# Fitting a nanobody to a DUF1285 protein, mutation by mutation

The chemical problem at this site is that greasy and charged groups sit close together. The target, a DUF1285 domain-containing protein from Caulobacteraceae, presents leucines, a valine and a tyrosine among arginines and lysines, spread over helices, strands and loops. A binder has to cover the nonpolar parts without stranding a charge or a backbone polar group.

Nothing here is measured: the structures and the effects of the mutations are all computed predictions.

Target sequence: MTDQTSNGGLSAVAKAANQAAIQAPGRGLPPVHLWNPEHCGDIDIVIRRDGVWMHEGSPIGRKELVRLFSTVLRKDPDGYHLVTPVEKLKIAVEDL

Starting nanobody (VHH): EVQLVESGGGLVQAGGSLRLSCVASGIDDFRLTNAWYRQPPGNERDWVATIFMSETTYADSVKGRFTVSRDNAKNTLYLQMNSLEPEDTATYYCWDRVHGIWGQGTLVTVSS

Structure prediction before any mutation:
Amino acid sequence: MTDQTSNGGLSAVAKAANQAAIQAPGRGLPPVHLWNPEHCGDIDIVIRRDGVWMHEGSPIGRKELVRLFSTVLRKDPDGYHLVTPVEKLKIAVEDL
Amino acid sequence: EVQLVESGGGLVQAGGSLRLSCVASGIDDFRLTNAWYRQPPGNERDWVATIFMSETTYADSVKGRFTVSRDNAKNTLYLQMNSLEPEDTATYYCWDRVHGIWGQGTLVTVSS
């Protein structure tokens, strides 16, 4: 089972990312490169080249969410993900 | 192949300014999440500032004195340090969140 439901998507990811940020030493960035969570999935998030984050085709308007998600970005061989200790969610990054 | 190289460190008197640079090579997405950290002599590495696109955040100890910026066309991250104090003495490191890569560091020494 490679997918956790994205139902309620942004709230669940925000909760997981916020918990990961609390674990960060010295209020720096979370150590996402140390995590290898068992639960993998996708979330319909696209980072446009202009820096706007889209969720299900609409801009994410809350800057605090975008800032939080930006702290848990990781590029793995198969693409970009939001990574927490408990899950890894594939996203898209536009226009390289 | 992927490298971050810091420069601009040196000896500066208290109250002075320095601008650090970090040039990225082998990275085609050096516009996402980047940060500066510093390691004072004999201490652990401390977070200084983060930039994502045009959004910046700072450690309380450096707010108002340090400014992080990035030139995406040059793949270069900057840290402008003003009103330097002896406690700012450290090796400063560039960090790319997305790839998990550190630079080798540049030493800043602030004398009284």

Numbering runs sequentially along each chain and follows no antibody scheme. Each variant is compared with the parent, meaning the best design so far.

## Valine in place of Leu32

With valine in place of Leu32 in CDR1, predicted affinity is far lower. The parent's leucine rests against the target's Leu73 and Tyr80, while the variant has no reliable pose. Valine is shorter and branches nearer the backbone, so it probably cannot reach this nonpolar patch. Leucine stays.

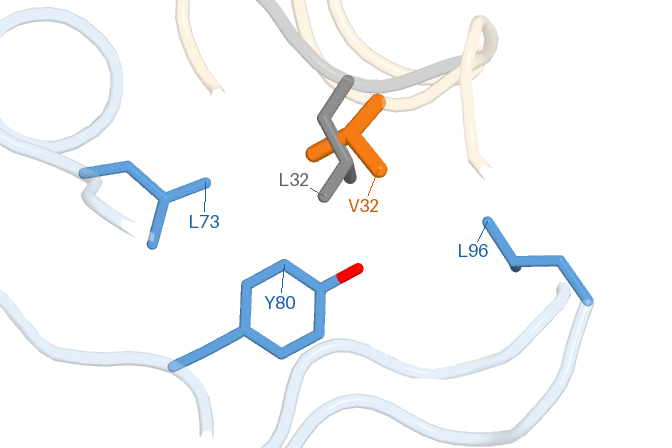
Valine in place of Leu32, with the old side chain in gray, the new one in orange and the target's Leu73, Tyr80 and Leu96 in blue. Throughout, dashed lines are the polar contacts of just the one model drawn; the text follows the consensus of the predictions, so the two can differ.

## Aspartate in place of Glu55

Aspartate in place of Glu55 in CDR2 gives higher predicted affinity. Both acids form a salt bridge with the target's Arg67, but the shorter one may draw the loop closer. The binder's Phe52 trades the target's Trp53 for Arg67 and Thr71, and its Met53 gains the target's Ile47. This variant becomes the parent.

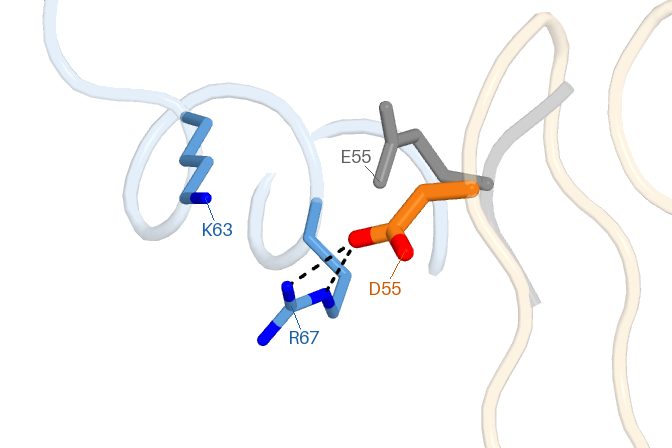
Aspartate in place of Glu55, near the target's Lys63 and Arg67.

## Aspartate in place of Thr33

Predicted affinity is much lower with aspartate in place of Thr33 in CDR1. Threonine hydrogen-bonds to the backbone of the target's Ser70, and without it the complex cannot be modelled with confidence. A carboxylate likely cannot replace the hydroxyl as a donor. The mutation is dropped.

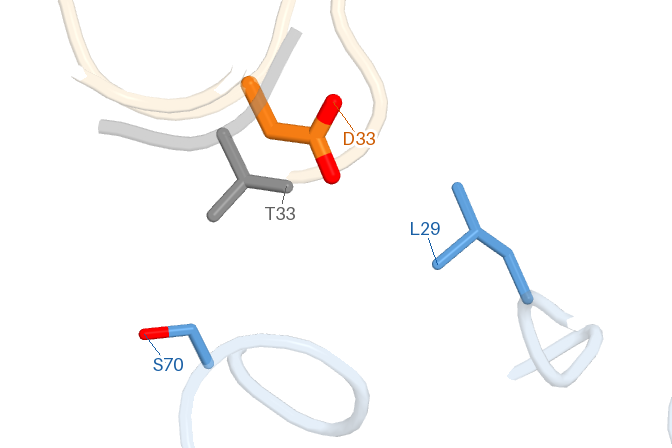
Aspartate in place of Thr33, with the target's Leu29 and Ser70.

## Alanine in place of Thr57

Alanine in place of Thr57 in CDR2 leaves predicted affinity about the same. Threonine lies against the target's Arg67, which alanine only grazes. The backbone of the binder's Thr56 gains a hydrogen bond to that arginine, perhaps compensating. The parent stands.

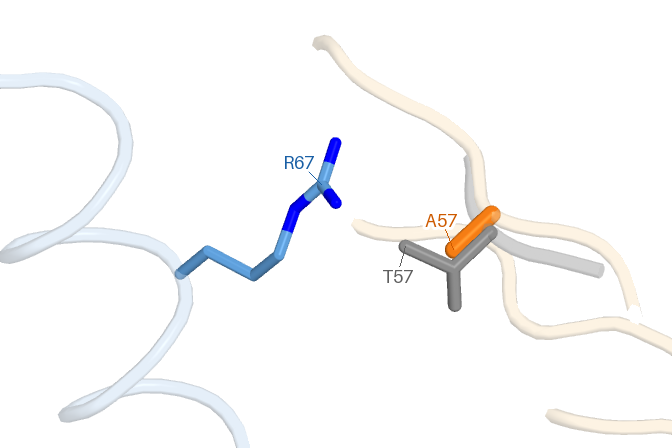
Alanine in place of Thr57, beside the target's Arg67.

## Proline in place of Asp55

With proline in place of Asp55, predicted affinity falls sharply, and no trustworthy pose emerges. Proline cannot make the salt bridge to the target's Arg67 that both acids make. Its ring may also distort CDR2, and this variant cannot separate the two effects. Aspartate is retained.

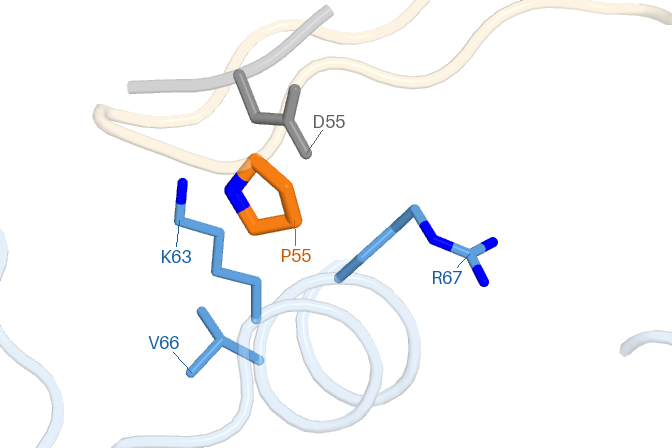
Proline in place of Asp55, with the target's Lys63, Val66 and Arg67.

## Glycine in place of Asp29

Glycine in place of Asp29 in CDR1 also makes predicted affinity far lower. The aspartate leans on the target's Tyr80 and hydrogen-bonds to it, whereas the variant's placement is uncertain. Losing the side chain and loosening the loop could both contribute. The parent is unchanged.

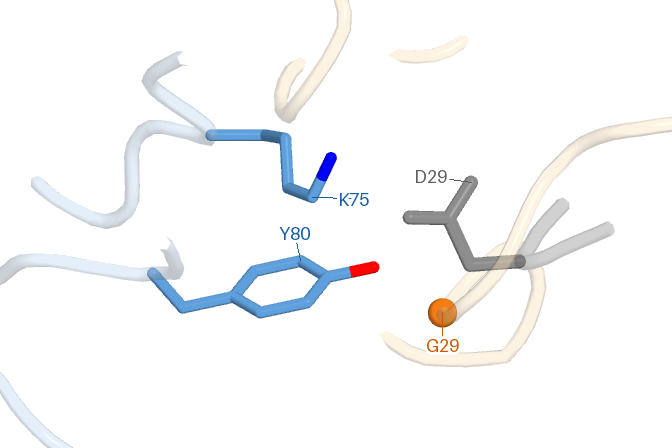
Glycine in place of Asp29, near the target's Lys75 and Tyr80.

## Tyrosine in place of Val98

Predicted affinity drops steeply with tyrosine in place of Val98 in CDR3. Valine nestles among the target's Leu73, Lys75 and Tyr80 while its backbone hydrogen-bonds to that of Lys75. Tyrosine yields no dependable pose, plausibly because its ring is too bulky to fit with the backbones so close. Valine stays.

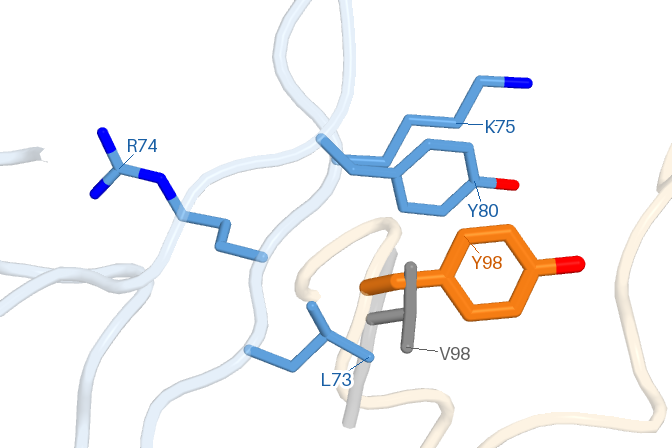
Tyrosine in place of Val98, with the target's Leu73, Arg74, Lys75 and Tyr80.

## Tryptophan in place of Arg31

Tryptophan in place of Arg31 in CDR1 lowers predicted affinity. Arginine hydrogen-bonds to the backbone of the target's Glu94 and lies along Leu96. The indole instead meets the target's Ile47, Arg48, Arg49 and Val93, and the binder's Leu32 picks up Ile47. The broader packing apparently does not repay what is lost, so arginine remains.

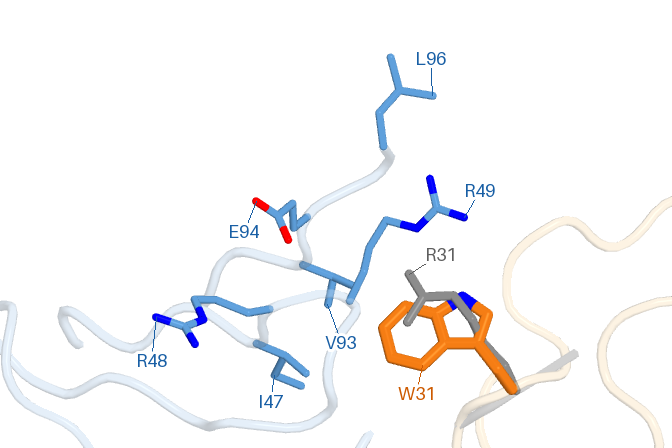
Tryptophan in place of Arg31, among the target's Ile47, Arg48, Arg49, Val93, Glu94 and Leu96.

## Leucine in place of Trp95

Predicted affinity is higher with leucine in place of Trp95 in CDR3. In the parent, tryptophan contacts the target's Leu29, which the new leucine hardly reaches. The contacts do not explain the gain, though a smaller residue might let CDR3 settle more easily. This variant is the new parent.

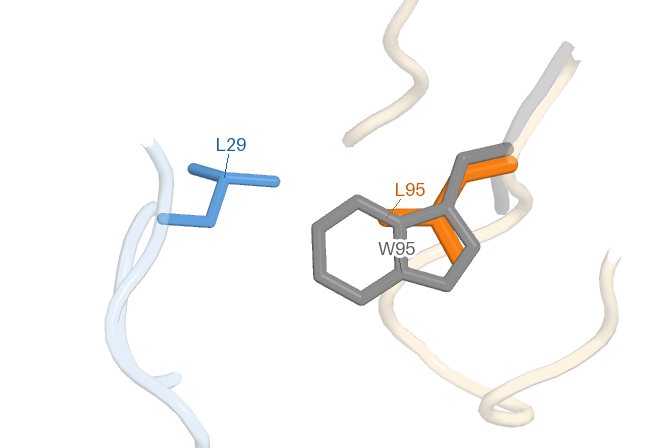
Leucine in place of Trp95, near the target's Leu29.

## Alanine in place of Phe52

Alanine in place of Phe52 in CDR2 makes little difference to predicted affinity. The ring covers the target's Arg67, Ser70 and Thr71, while alanine just brushes Ser70. That packing seems to contribute less than its extent suggests. With nothing gained, phenylalanine is kept.

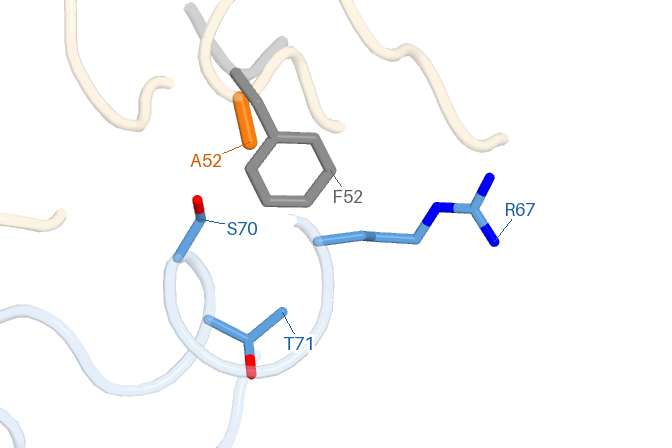
Alanine in place of Phe52, with the target's Arg67, Ser70 and Thr71.

## Asparagine in place of Thr33

With asparagine in place of Thr33, predicted affinity is far lower, and the pose is unresolved. The parent's threonine touches the target's Leu29 as well as bonding to the Ser70 backbone. Asparagine is neutral and can donate hydrogen bonds, so charge alone is unlikely to explain the aspartate result. Shape probably matters too, and threonine stays.

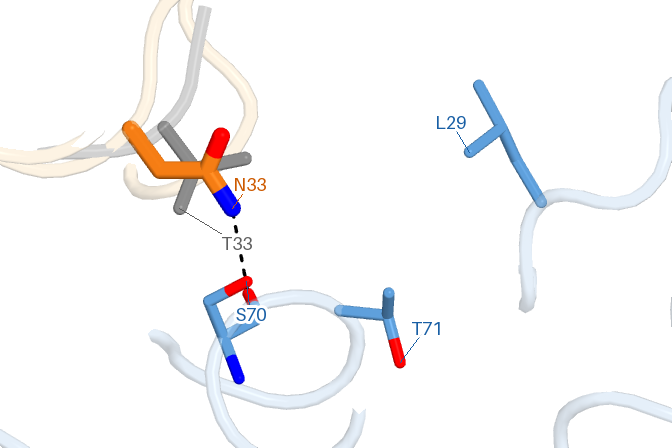
Asparagine in place of Thr33, with the target's Leu29, Ser70 and Thr71.

## Arginine in place of Phe52

Arginine in place of Phe52 gives lower predicted affinity. It still lies against the target's Arg67 and Ser70 and adds hydrogen bonds to Thr71 and the Arg67 backbone, but it brings a positive charge close to Arg67. The binder's Asp29 also loses its packing on the target's Tyr80. Since alanine is tolerated, repulsion is a likelier cause than loss of the ring. The mutation is discarded.

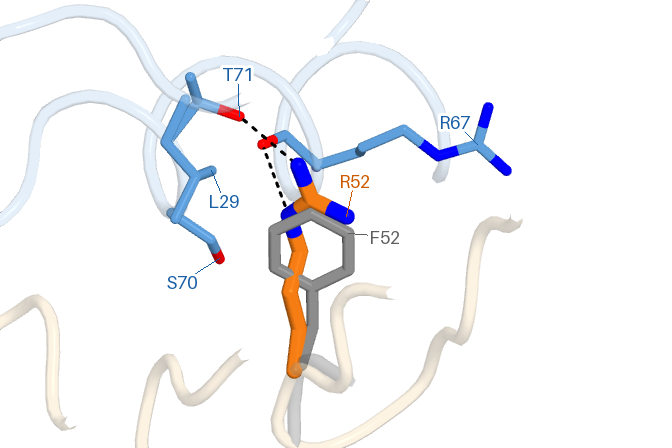
Arginine in place of Phe52, with the target's Leu29, Arg67, Ser70 and Thr71.

## Isoleucine in place of Thr33

Predicted affinity is much lower with isoleucine in place of Thr33. The pose shifts, and the side chain meets the target's Leu73 instead of Leu29 and Ser70. The binder's Asp29 and Val98 lose packing on the target's Tyr80 and Arg74, respectively. Isoleucine branches like threonine but is larger and has no hydroxyl, so the three substitutions together suggest that both compact shape and hydroxyl count. The parent stands.

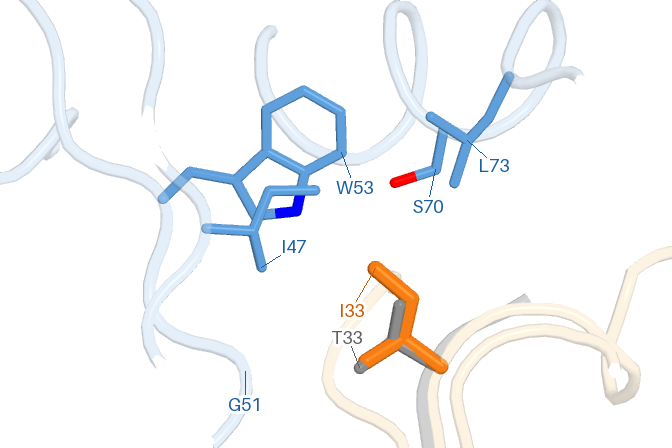
Isoleucine in place of Thr33, with the old binder overlaid on the new pose and the target's Ile47, Gly51, Trp53, Ser70 and Leu73 drawn.

## Histidine in place of Arg97

Histidine in place of Arg97 in CDR3 raises predicted affinity. Both residues contact the target's Leu29 and Val32 and hydrogen-bond to the Thr71 backbone. Histidine gives up a bond to the target's Pro30 backbone but adds packing on Thr71, and the backbones of binder residues 97 and 98 now bond to the target's His33. A compact, mostly neutral ring may suit this partly nonpolar spot better than a long cation. The mutation carries forward.

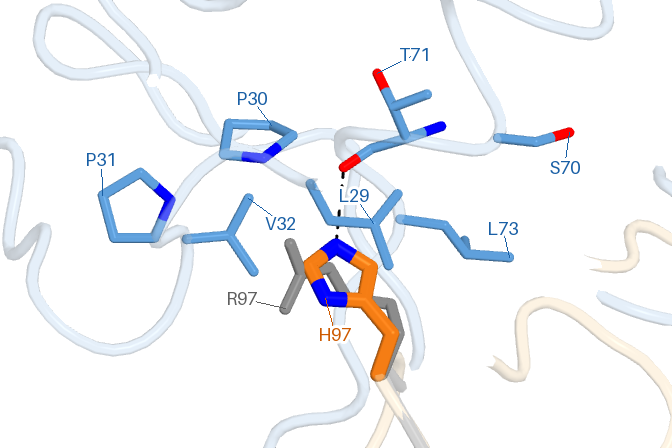
Histidine in place of Arg97, with the target's Leu29, Pro30, Pro31, Val32, Ser70, Thr71 and Leu73.

## Methionine in place of Val98

With methionine in place of Val98, predicted affinity is lower. It keeps valine's packing on the target's Leu73, Arg74, Lys75 and Tyr80, along with the backbone bonds to His33 and Lys75. Elsewhere, the binder's Asp29 gains a salt bridge to the target's Lys75, and its Asp60 loses one to Arg27. These contacts offer no clear explanation, but the result agrees with tyrosine's in suggesting a preference for a small side chain. Valine is retained.

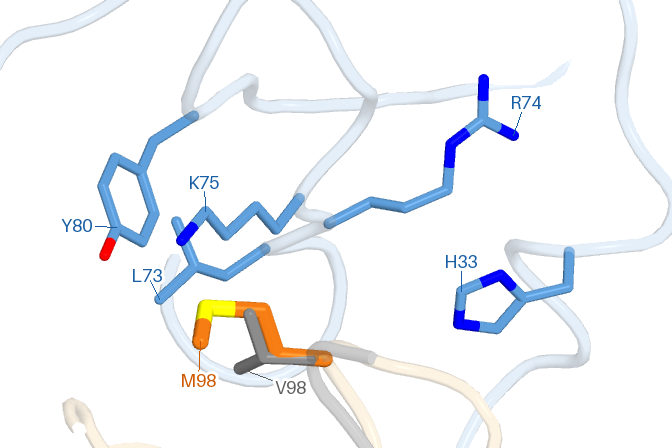
Methionine in place of Val98, with the target's His33, Leu73, Arg74, Lys75 and Tyr80.

## Serine in place of Thr57

Serine in place of Thr57 leaves predicted affinity essentially unchanged. As with alanine, contact with the target's Arg67 fades while the binder's Thr56 backbone gains a hydrogen bond to it. Neither threonine's methyl nor its hydroxyl appears essential. The parent is kept.

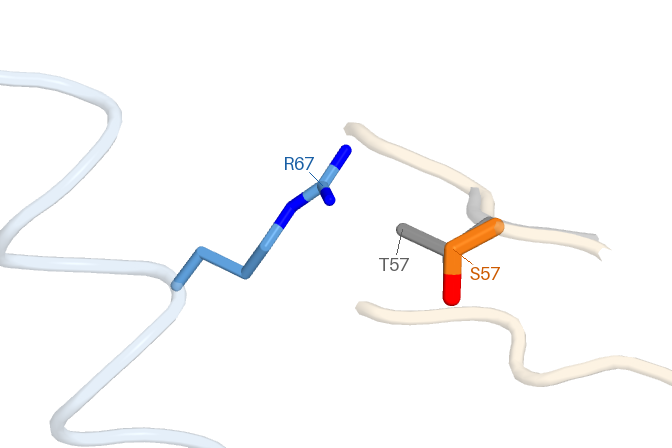
Serine in place of Thr57, beside the target's Arg67.

## Asparagine in place of Gly100

Predicted affinity holds about level with asparagine in place of Gly100 in CDR3. Glycine's backbone bond to the target's His33 gives way to packing on that residue. The binder also loses the His97 backbone bond to His33, the Asp29 hydrogen bond to Tyr80 and the Asp60 salt bridge to Arg27, so these may be individually dispensable. Glycine stays.

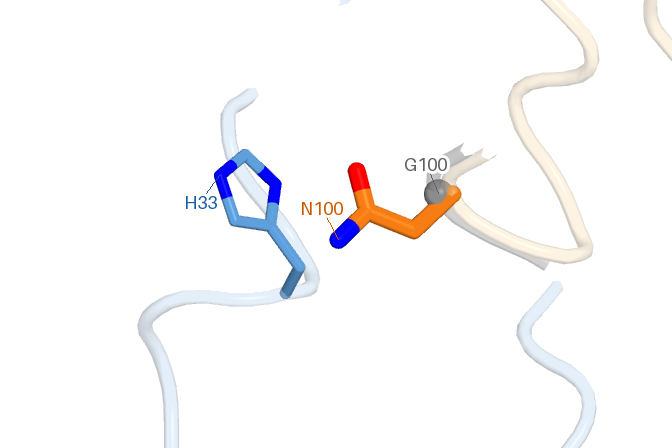
Asparagine in place of Gly100, beside the target's His33.

## The resulting design

The best design carries aspartate in place of Glu55, leucine in place of Trp95 and histidine in place of Arg97. Its predicted affinity is far higher than that of the starting nanobody, and its interface is modelled with confidence.

Final sequence: EVQLVESGGGLVQAGGSLRLSCVASGIDDFRLTNAWYRQPPGNERDWVATIFMSDTTYADSVKGRFTVSRDNAKNTLYLQMNSLEPEDTATYYCLDHVHGIWGQGTLVTVSS

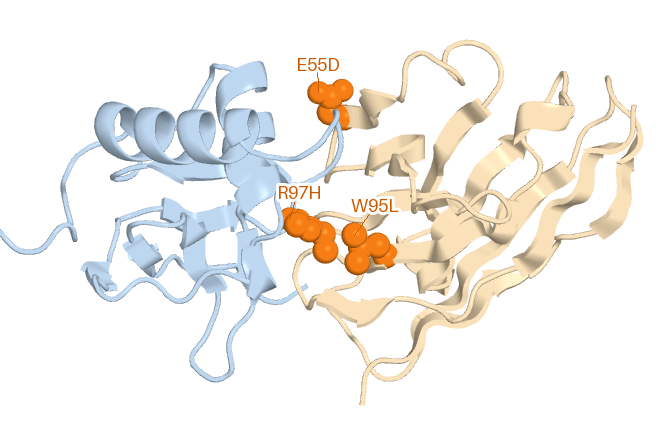
The final complex, with the target in pale blue, the binder in pale orange and the side chains that differ from the start as orange spheres.

## What this target wants from a binder

The predictions favor closely fitted nonpolar side chains against the target's Leu73 and Tyr80: leucine at binder position 32 and valine at 98, whose backbone pairs with the target's Lys75. They favor threonine at binder position 33, bonded to the target's Ser70 backbone, and a short acid at 55 facing the target's Arg67. Elsewhere in the binder, they prefer aspartate to glycine at 29, arginine to tryptophan at 31, leucine to tryptophan at 95 and histidine to arginine at 97.

Binder positions 57 and 100 tolerate the substitutions tried, and 52 can do without its ring. The predictions argue against shortening Leu32, enlarging Val98, replacing Thr33, putting proline at 55 or placing a positive charge at 52, next to the target's Arg67.